The target was the bacterial UPF0225 protein E2F46_09885, or possibly one domain of it: MADTCPCGTGRGYAACCGPLHEGSPAPDAEALMRSRYSAYVLEDAAYLLRSWHASTRPADLSFDEPPARKPAWLKLEVKSHAATGEDTAEVIFVARYRIGGGSVVRMREHSRFVREGGRWFYLDAVVD

The starting binder was a nanobody (VHH), numbered sequentially along its chain: EVQLVESGGGLVQAGGSLRLSCVASGITISGYYMAWYRQPPGNERDWVATIRGENTEYADSVKGRFTVSRDNAKNTLYLQMNSLEPEDTATYYCWDLNLRIWGQGTLVTVSS

A model of the two together, with the target as the first chain:
């Protein structure tokens, strides 16, 4: 049974974010952002680190917070995706999640991306 | 290198107060979802308080005694701890959901 991709395109994982997690380059910054969202859902620290630009990358990532405090990711909505240069782009998205039996949290992020060597990388979030 | 560094721990008598700080370095963080956890000696890490955007949430055991706050200009998360009790003794950790990193911890010891 094919699993629906966590990023919410409606496609199966193997036809959406799966190839990117296995090493294929993302075709654009939105695809990279969606693949990173899926990696957060799947707790794929290795993918998150290798898709993160070295200048802003943390040394390590952790998914060892108590199970009761882990986010249940509910929905991803991409609000805008724009090239800002030949090898730079920005994505604004909203993620919705819940922790425990709590209220749904709406998290908006304005993310920047750079392309190097034919591959897109997450750079950072814009503070606005 | 991106990291979180906690400070402000120490030895304090029951009923006392401490303010913990967590400074982010190596990046200006969005800091949308940050939290404090604590690990009592010989026990698992327990959630203490969360700040997300302008909303805060607290574990029942610390409500009314602890206050989490943030100074975005200083990339700093704070935990004000009042009316400390011996059961508050623990190593306190800062956590950032987006970065998925912990700080190294700061020890708080509350003597009776």
């Amino acid at each position: 049974m094919a699993d629906t991709c966590p990023c919410g395109t409606g496609r199966g994982y193997a036809a959406c974010c799966g190839p990117l997690h296995e090493g294929s380059p993302a075709p654009d910054a939105e695809a990279l952002m969606r693949s990173r969202y899926s990696a957060y859902v799947l707790e794929d620290a290795a993918y998150l680190l290798r898709s993160w630009h070295a200048s802003t990358r943390p040394a390590d990532l952790s998914f060892d917070e108590p199970p009761a405090r882990k986010p249940a990711w509910l929905k991803l909505e991409v609000k805008s995706h724009a090239a800002t240069g030949e090898d730079t782009a920005e994505v604004i998205f909203v993620a919705r999640y819940r922790i425990g039996g709590g209220s749904v949290v709406r998290m908006r992020e304005h993310s920047r991306f750079v392309r190097e060597g034919g591959r897109w990388f997450y750079l950072d979030a814009v503070v606005d | 290198e991106v990291q979180l560094v906690e400070s402000g721990g120490g030895l304090v008598q029951a009923g006392g107060s401490l303010r913990l700080s967590c400074v982010a370095s190596g990046i200006t963080i969005s800091g949308y979802y940050m939290a404090w956890y604590r690990q009592p000696p010989g026990n698992e890490r327990d959630w203490v308080a969360t700040i997300r955007g302008e909303n805060t949430e607290y574990a029942d055991s610390v409500k009314g005694r602890f206050t989490v706050s943030r100074d975005n200009a200083k990339n700093t998360l704070y935990l004000q701890m009042n009316s400390l009790e011996p059961e508050d003794t623990a190593t306190y950790y800062c956590w950032d959901l987006n970065l998925r990193i912990w700080g190294q911890g700061t020890l708080v010891t509350v003597s009776s």

The site took in the target's helical residues Y40 and R69, strand residues such as Y97 and V105, and a long loop rich in acidic residues and prolines, from about T56 to P66. All three CDRs and several framework residues of the binder touched the target. Every structure and change in binding described here came from computation, and none was measured. Each step made one replacement in the template, the best design up to that point, and was compared with it.

## Step 1: Y32R

In CDR1, the binder's Y32 hydrogen-bonded to the backbone of target R106 and lay against M107. With arginine there, predicted binding was essentially unchanged, and the starting design remained the template. R32 only grazed target A125, which suggested that the tyrosine's particular contacts were dispensable.

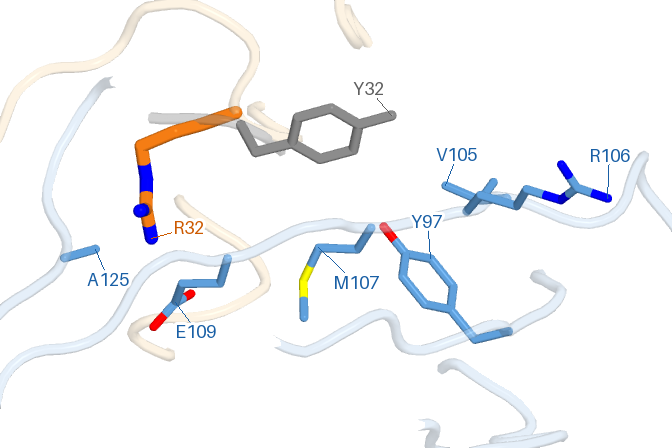
Y32R near target R106, M107 and A125, with the old side chain gray, the new one orange and target residues blue. Dashes in these pictures mark polar contacts in a single prediction; the text goes by what most predictions agree on, which may be fewer bonds.

## Step 2: L97A

The binder's CDR3 residue L97 rested against target P71 and Y97. Alanine was predicted to diminish binding, so leucine stayed. The variant could not be placed on the target with confidence. A methyl group was probably too small to fill the nonpolar space by the two rings.

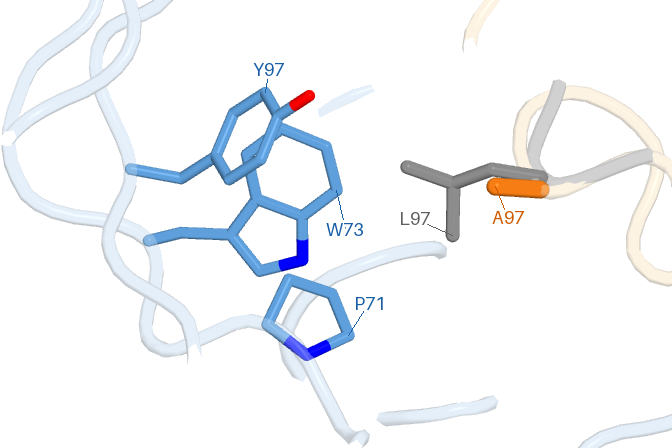
L97A laid onto the template's pose, with target P71, W73 and Y97.

## Step 3: E57I

E57, in the binder's CDR2, formed a salt bridge with target R69. The isoleucine variant was predicted to bind far more weakly and was dropped. No reliable binding pose emerged. The likely cost was the loss of a negative charge near the arginine.

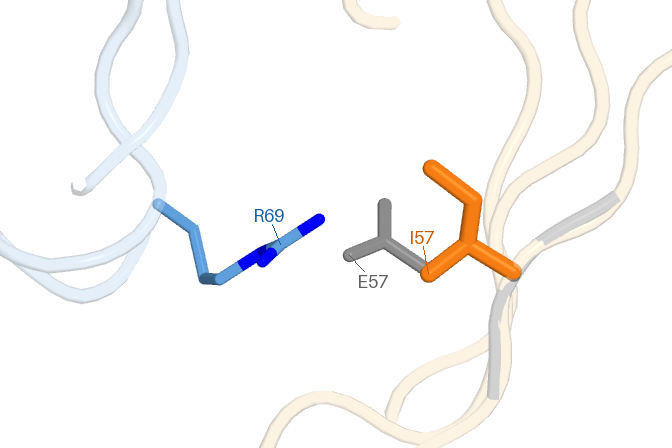
E57I laid onto the template's pose, beside target R69.

## Step 4: N98H

The binder's N98, in CDR3, hydrogen-bonded through its backbone to target Y40 and leaned on M107. Histidine was predicted to boost binding, and this variant became the template. H98 kept the backbone bond and exchanged the M107 contact for a hydrogen bond to target E109. The new bond may have helped, as may a better fit of the somewhat larger side chain.

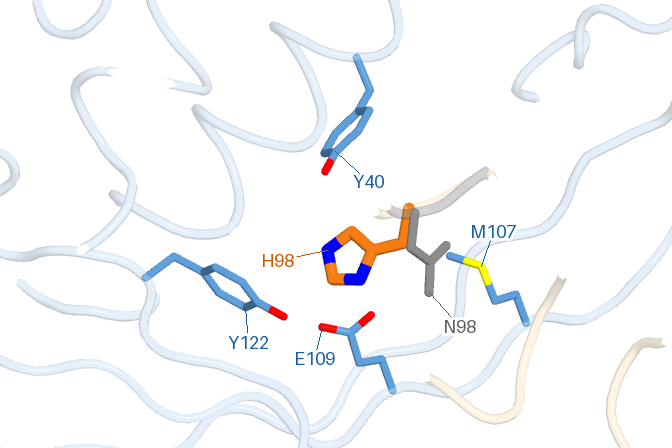
N98H among target Y40, M107, E109 and Y122.

## Step 5: W95N

At the base of CDR3, the binder's W95 lay against target S62 and E65. Predicted binding was far weaker with asparagine, and the template stood. The variant had no dependable pose. A small amide presumably could not replace the broad indole ring, either against the target loop or as a support for CDR3.

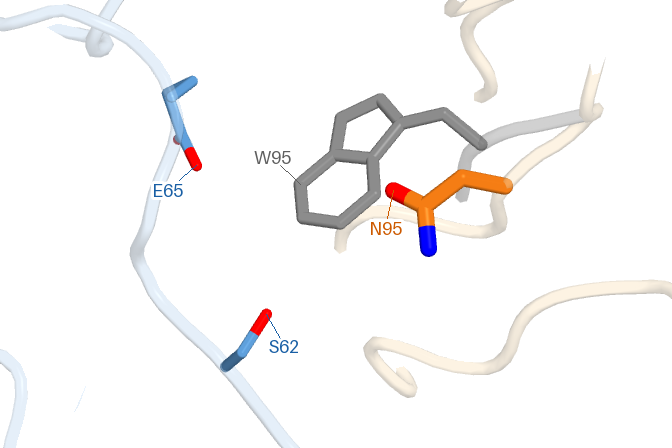
W95N with target S62 and E65.

## Step 6: Y32V

In this template, the binder's Y32 touched target M107 and E109. Valine was predicted to diminish binding sharply and was not kept. V32 reached only M107, while binder V2 lost its contact with target R57 and binder W95 its contact with S62. Since arginine had been tolerated earlier, the trouble may have been valine's short, β-branched shape more than the missing ring.

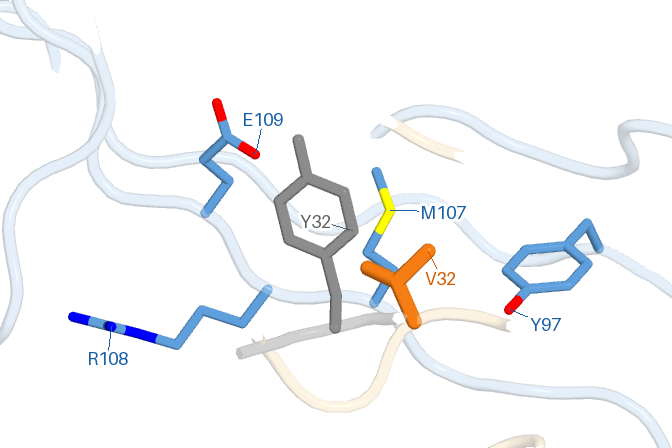
Y32V near target Y97, M107, R108 and E109.

## Step 7: R100V

The binder's CDR3 residue R100 packed against target Y40, L61 and F63, hydrogen-bonded to the S62 backbone and formed a salt bridge with E65, though it also sat near the positive K70. The valine variant was predicted to bind about as tightly, and arginine was retained.

The binder settled into a different pose, with V100 against target Y40, F63 and K70. Binder Y33 and Y37 gained contacts with target M107 and I99, respectively, and binder E44 bonded to the backbone of target G101, while binder V2 left target T56, R57 and P58. The new contacts and relief from charge repulsion may have offset the losses.

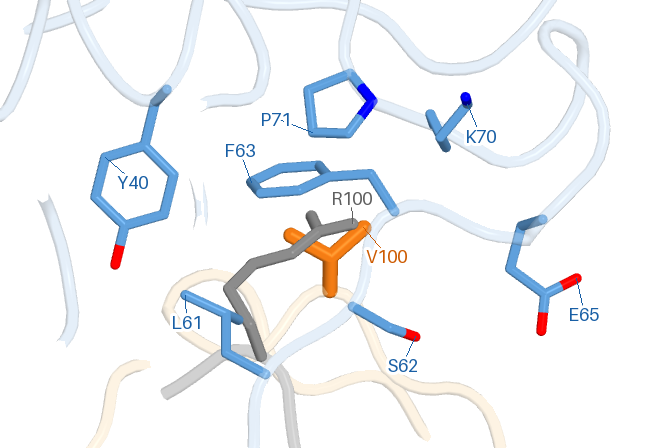
R100V with target Y40, L61, S62, F63, E65 and K70.

## Step 8: H98W

The binder's H98 bonded to target Y40 through its backbone and to E109 through its ring. With tryptophan, the design was predicted to bind more weakly, so histidine stayed. W98 kept the backbone bond and pressed against target Y40, W73, F93 and M107, but lost the E109 bond. Despite the added contacts, the indole was perhaps too bulky to sit comfortably.

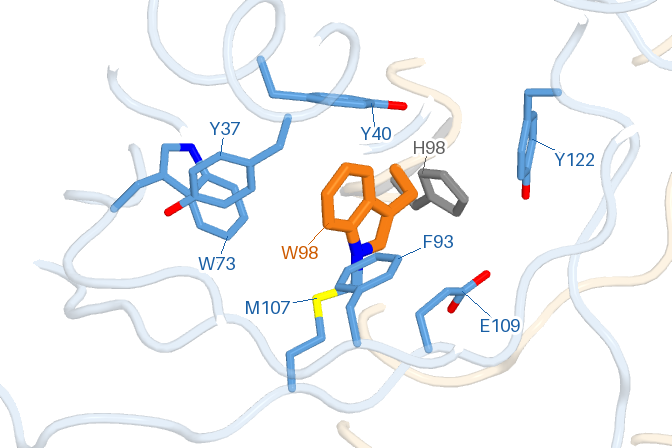
H98W among target Y40, W73, F93, M107 and E109.

## Step 9: H98I

The same histidine, bonded to target Y40 and E109, was next replaced by isoleucine. This made no clear difference to predicted binding, and the template was unchanged. I98 kept the backbone bond to Y40 and rested on target M107, while binder W95 lost touch with target S62. The E109 bond therefore seemed optional, provided a medium-sized side chain filled the space.

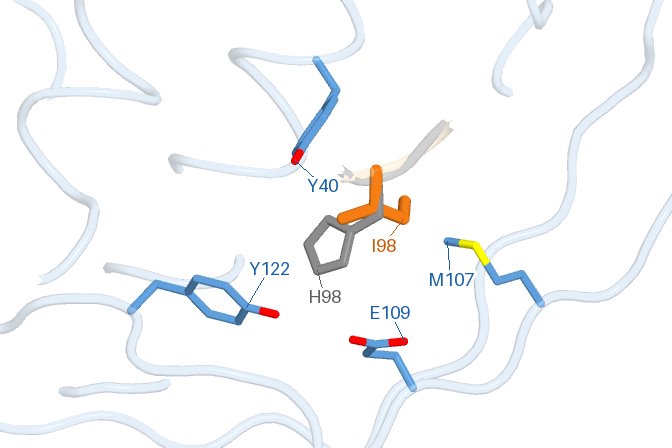
H98I with target Y40, M107, E109 and Y122.

## Step 10: I101V

Near the end of CDR3, the binder's I101 lay on target P58. Shortening it to valine was predicted to diminish binding, and the replacement was set aside. V101 still touched P58, so the contacts offered no clear explanation, although one carbon fewer may have loosened the fit.

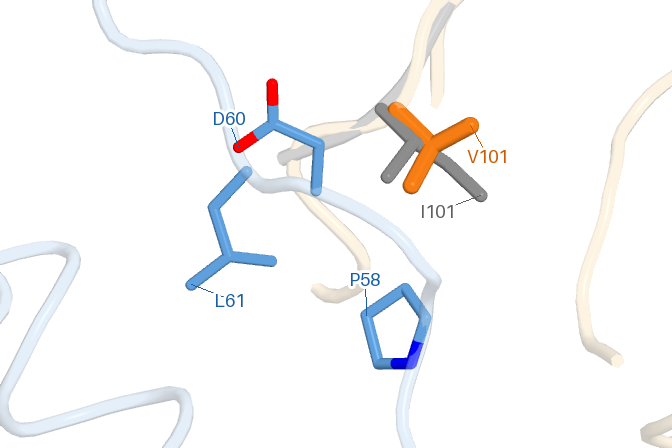
I101V beside target P58, D60 and L61.

## Step 11: R100K

Lysine replaced the binder's R100, which engaged target Y40 and the loop residues L61, S62, F63 and E65. The variant was predicted to bind much more weakly and went no further.

The pose shifted, leaving K100 against target Y40 and M107 and in a salt bridge with E109. Binder Y33, Y37 and W95 lost their contacts with target Y97, R69 and S62, respectively. Positive charge alone was evidently not enough. Arginine and valine had both touched target F63, so losing that packing may have mattered.

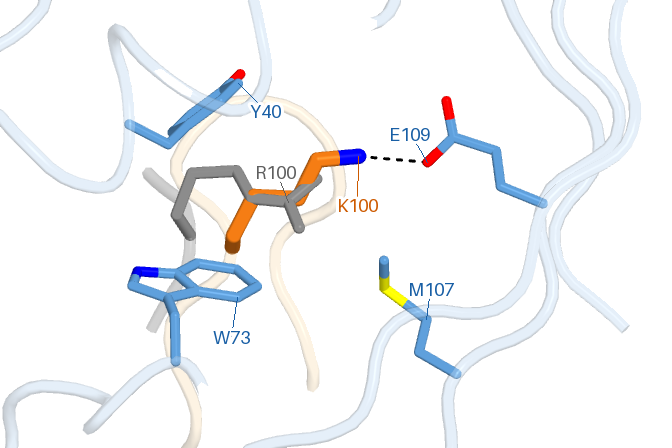
R100K with target Y40, W73, M107 and E109, the old binder laid onto the new pose.

## Step 12: E57Y

In the current template, the binder's E57 made only a glancing contact with target R69. Tyrosine was predicted to diminish binding greatly, so glutamate remained. As with isoleucine, the pose was uncertain. So faint a contact did not account for the result, but both replacements removed a charge that may have attracted R69 from a distance.

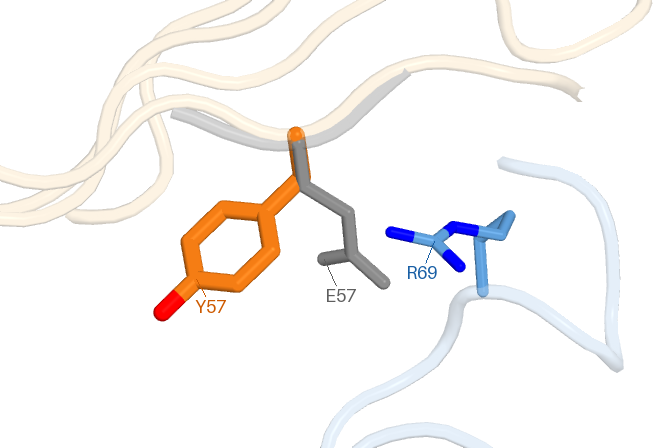
E57Y laid onto the template's pose, near target R69.

## Step 13: G26T

The binder's G26, in CDR1, just brushed target S55 and T56. Threonine left predicted binding about level and was not adopted. T26 made no lasting contact with the target, and binder V2 lost target R57 and P58. This edge of the interface appeared to contribute little.

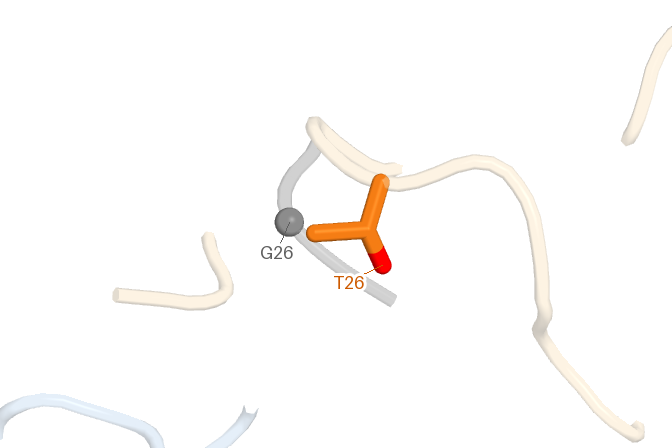
G26T, with no target residue close enough to be drawn.

## Step 14: R52L

R52, in the binder's CDR2, lay against target V105. The leucine variant was predicted to bind about equally well, and the template was kept. L52 also touched V105, and binder T50 gained a hydrogen bond to target R69. The position probably supplied a nonpolar contact that did not need arginine's charge.

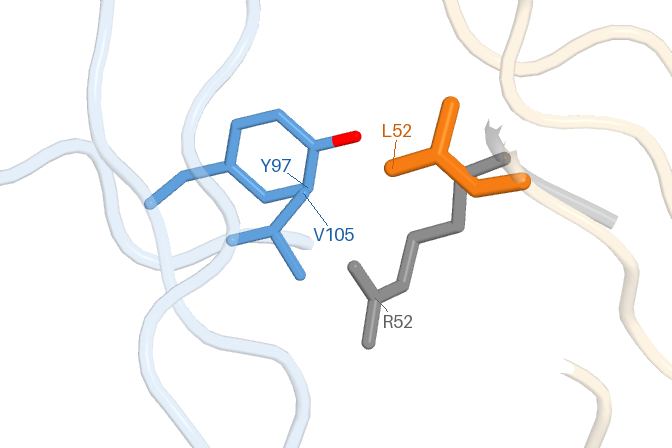
R52L with target Y97 and V105.

## Step 15: I101L

The binder's I101, resting on target P58, was exchanged for its isomer leucine. Predicted binding scarcely moved, so isoleucine stayed. L101 touched target P58 and D60. Binder V2 gained backbone hydrogen bonds with target R57 and A59, and binder T50 bonded to R69, but binder Y33 lost target Y97. Taken with the valine result, this suggested that size mattered more here than branching.

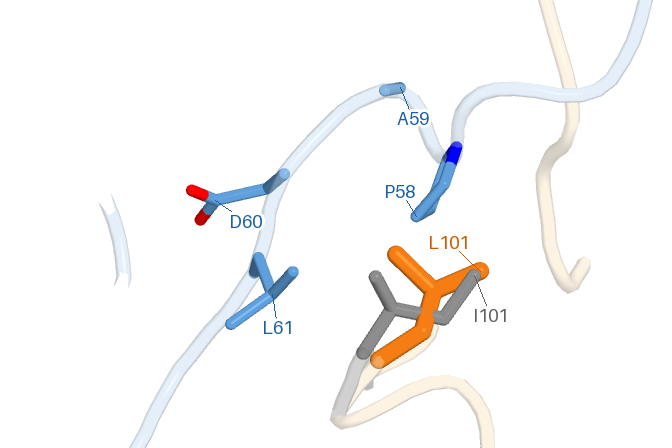
I101L beside target P58, A59, D60 and L61.

## Step 16: Y33E

In CDR1, the binder's Y33 packed against target Y97 and I99. With glutamate, the design was predicted to bind more tightly, and it became the new template. E33 gave up I99 but kept touching Y97 and added a hydrogen bond to it, while binder T50 bonded to target R69. A carboxylate suits a tyrosine hydroxyl, making the Y97 bond a likely source of the gain. The T50 bond had appeared before without a predicted benefit.

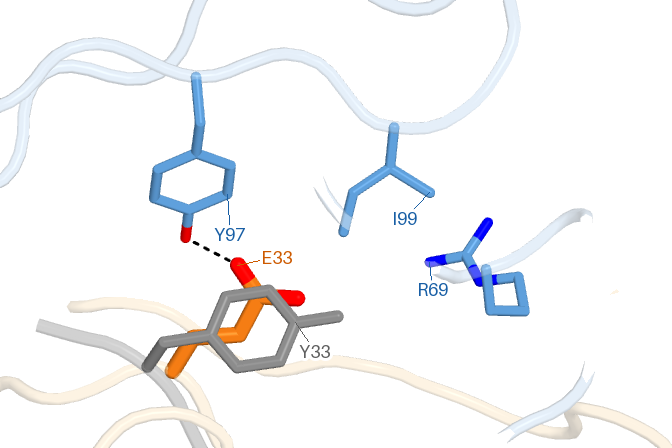
Y33E with target R69, Y97 and I99.

## Step 17: E33I

The binder's E33, which both touched and hydrogen-bonded to target Y97, was replaced by isoleucine. Binding was predicted to be far weaker, and glutamate was retained. I33 still touched Y97 but could not bond to it. Binder T50 lost its bond to target R69 and binder V2 left P58, though binder H98 gained a contact with target Y122. Nonpolar contact with Y97 seemed a poor substitute for the hydrogen bond.

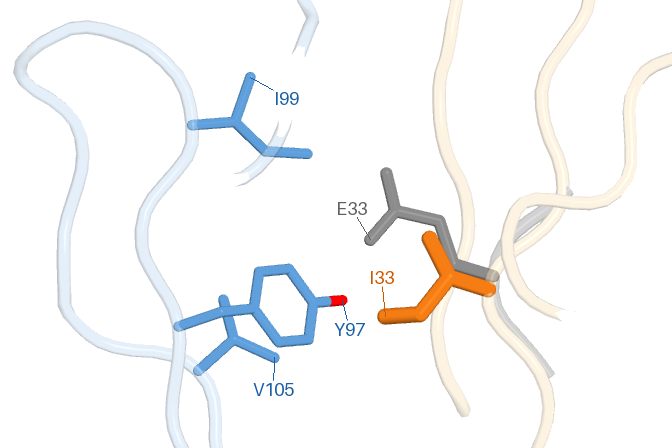
E33I near target Y97, I99 and V105.

## Step 18: Y32K

The binder's Y32 now hydrogen-bonded to target E109 and lay against both E109 and A125. Lysine was predicted neither to boost nor to diminish binding appreciably, and tyrosine stayed. K32 only skimmed E109, forming no salt bridge. As with arginine, a long, flexible side chain seemed acceptable even with little direct contact.

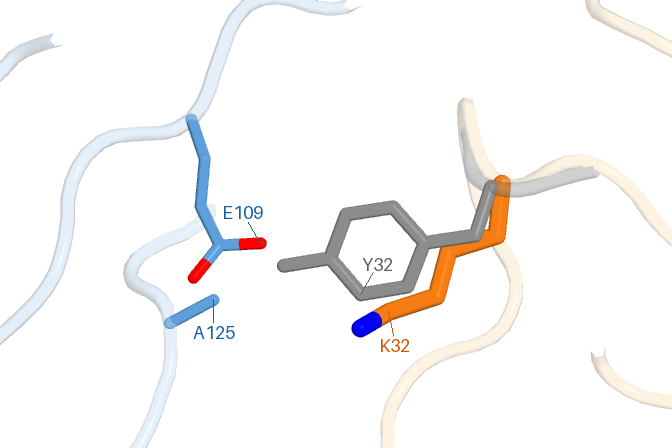
Y32K with target E109 and A125.

## The resulting design

The best design carried Y33E+N98H, had a confidently modelled interface and was predicted to bind far more tightly than the starting nanobody.

Its sequence was: EVQLVESGGGLVQAGGSLRLSCVASGITISGYEMAWYRQPPGNERDWVATIRGENTEYADSVKGRFTVSRDNAKNTLYLQMNSLEPEDTATYYCWDLHLRIWGQGTLVTVSS

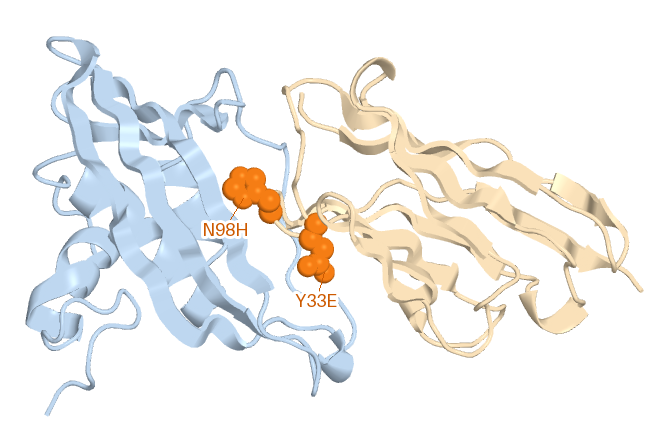
The final complex, with the target pale blue, the binder pale orange and the Y33E+N98H side chains as orange spheres.

## What this target wants from a binder

The predictions favored a CDR3 with enough bulk in the right places: W95 against target S62 and E65, L97 against target P71 and Y97, and isoleucine or leucine at 101 against target P58. Position 98 suited a medium-sized residue, histidine or isoleucine, with its backbone bonded to target Y40. Arginine at 100 engaged the target's L61–E65 loop, and valine matched it only in a shifted pose.

Outside CDR3, the predictions favored glutamate at binder position 33, hydrogen-bonded to target Y97, and at 57, near target R69. Position 32 accepted tyrosine, arginine or lysine, and positions 26 and 52 each tolerated the one replacement tried. The binder's L99, on target W52, and its framework residues Y37, W47 and W102 also contacted the target but were never varied.

The changes to avoid, by these predictions, were smaller side chains at binder positions 95, 97 and 101, valine at 32, tryptophan at 98, lysine at 100, and hydrophobic substitutes for either glutamate.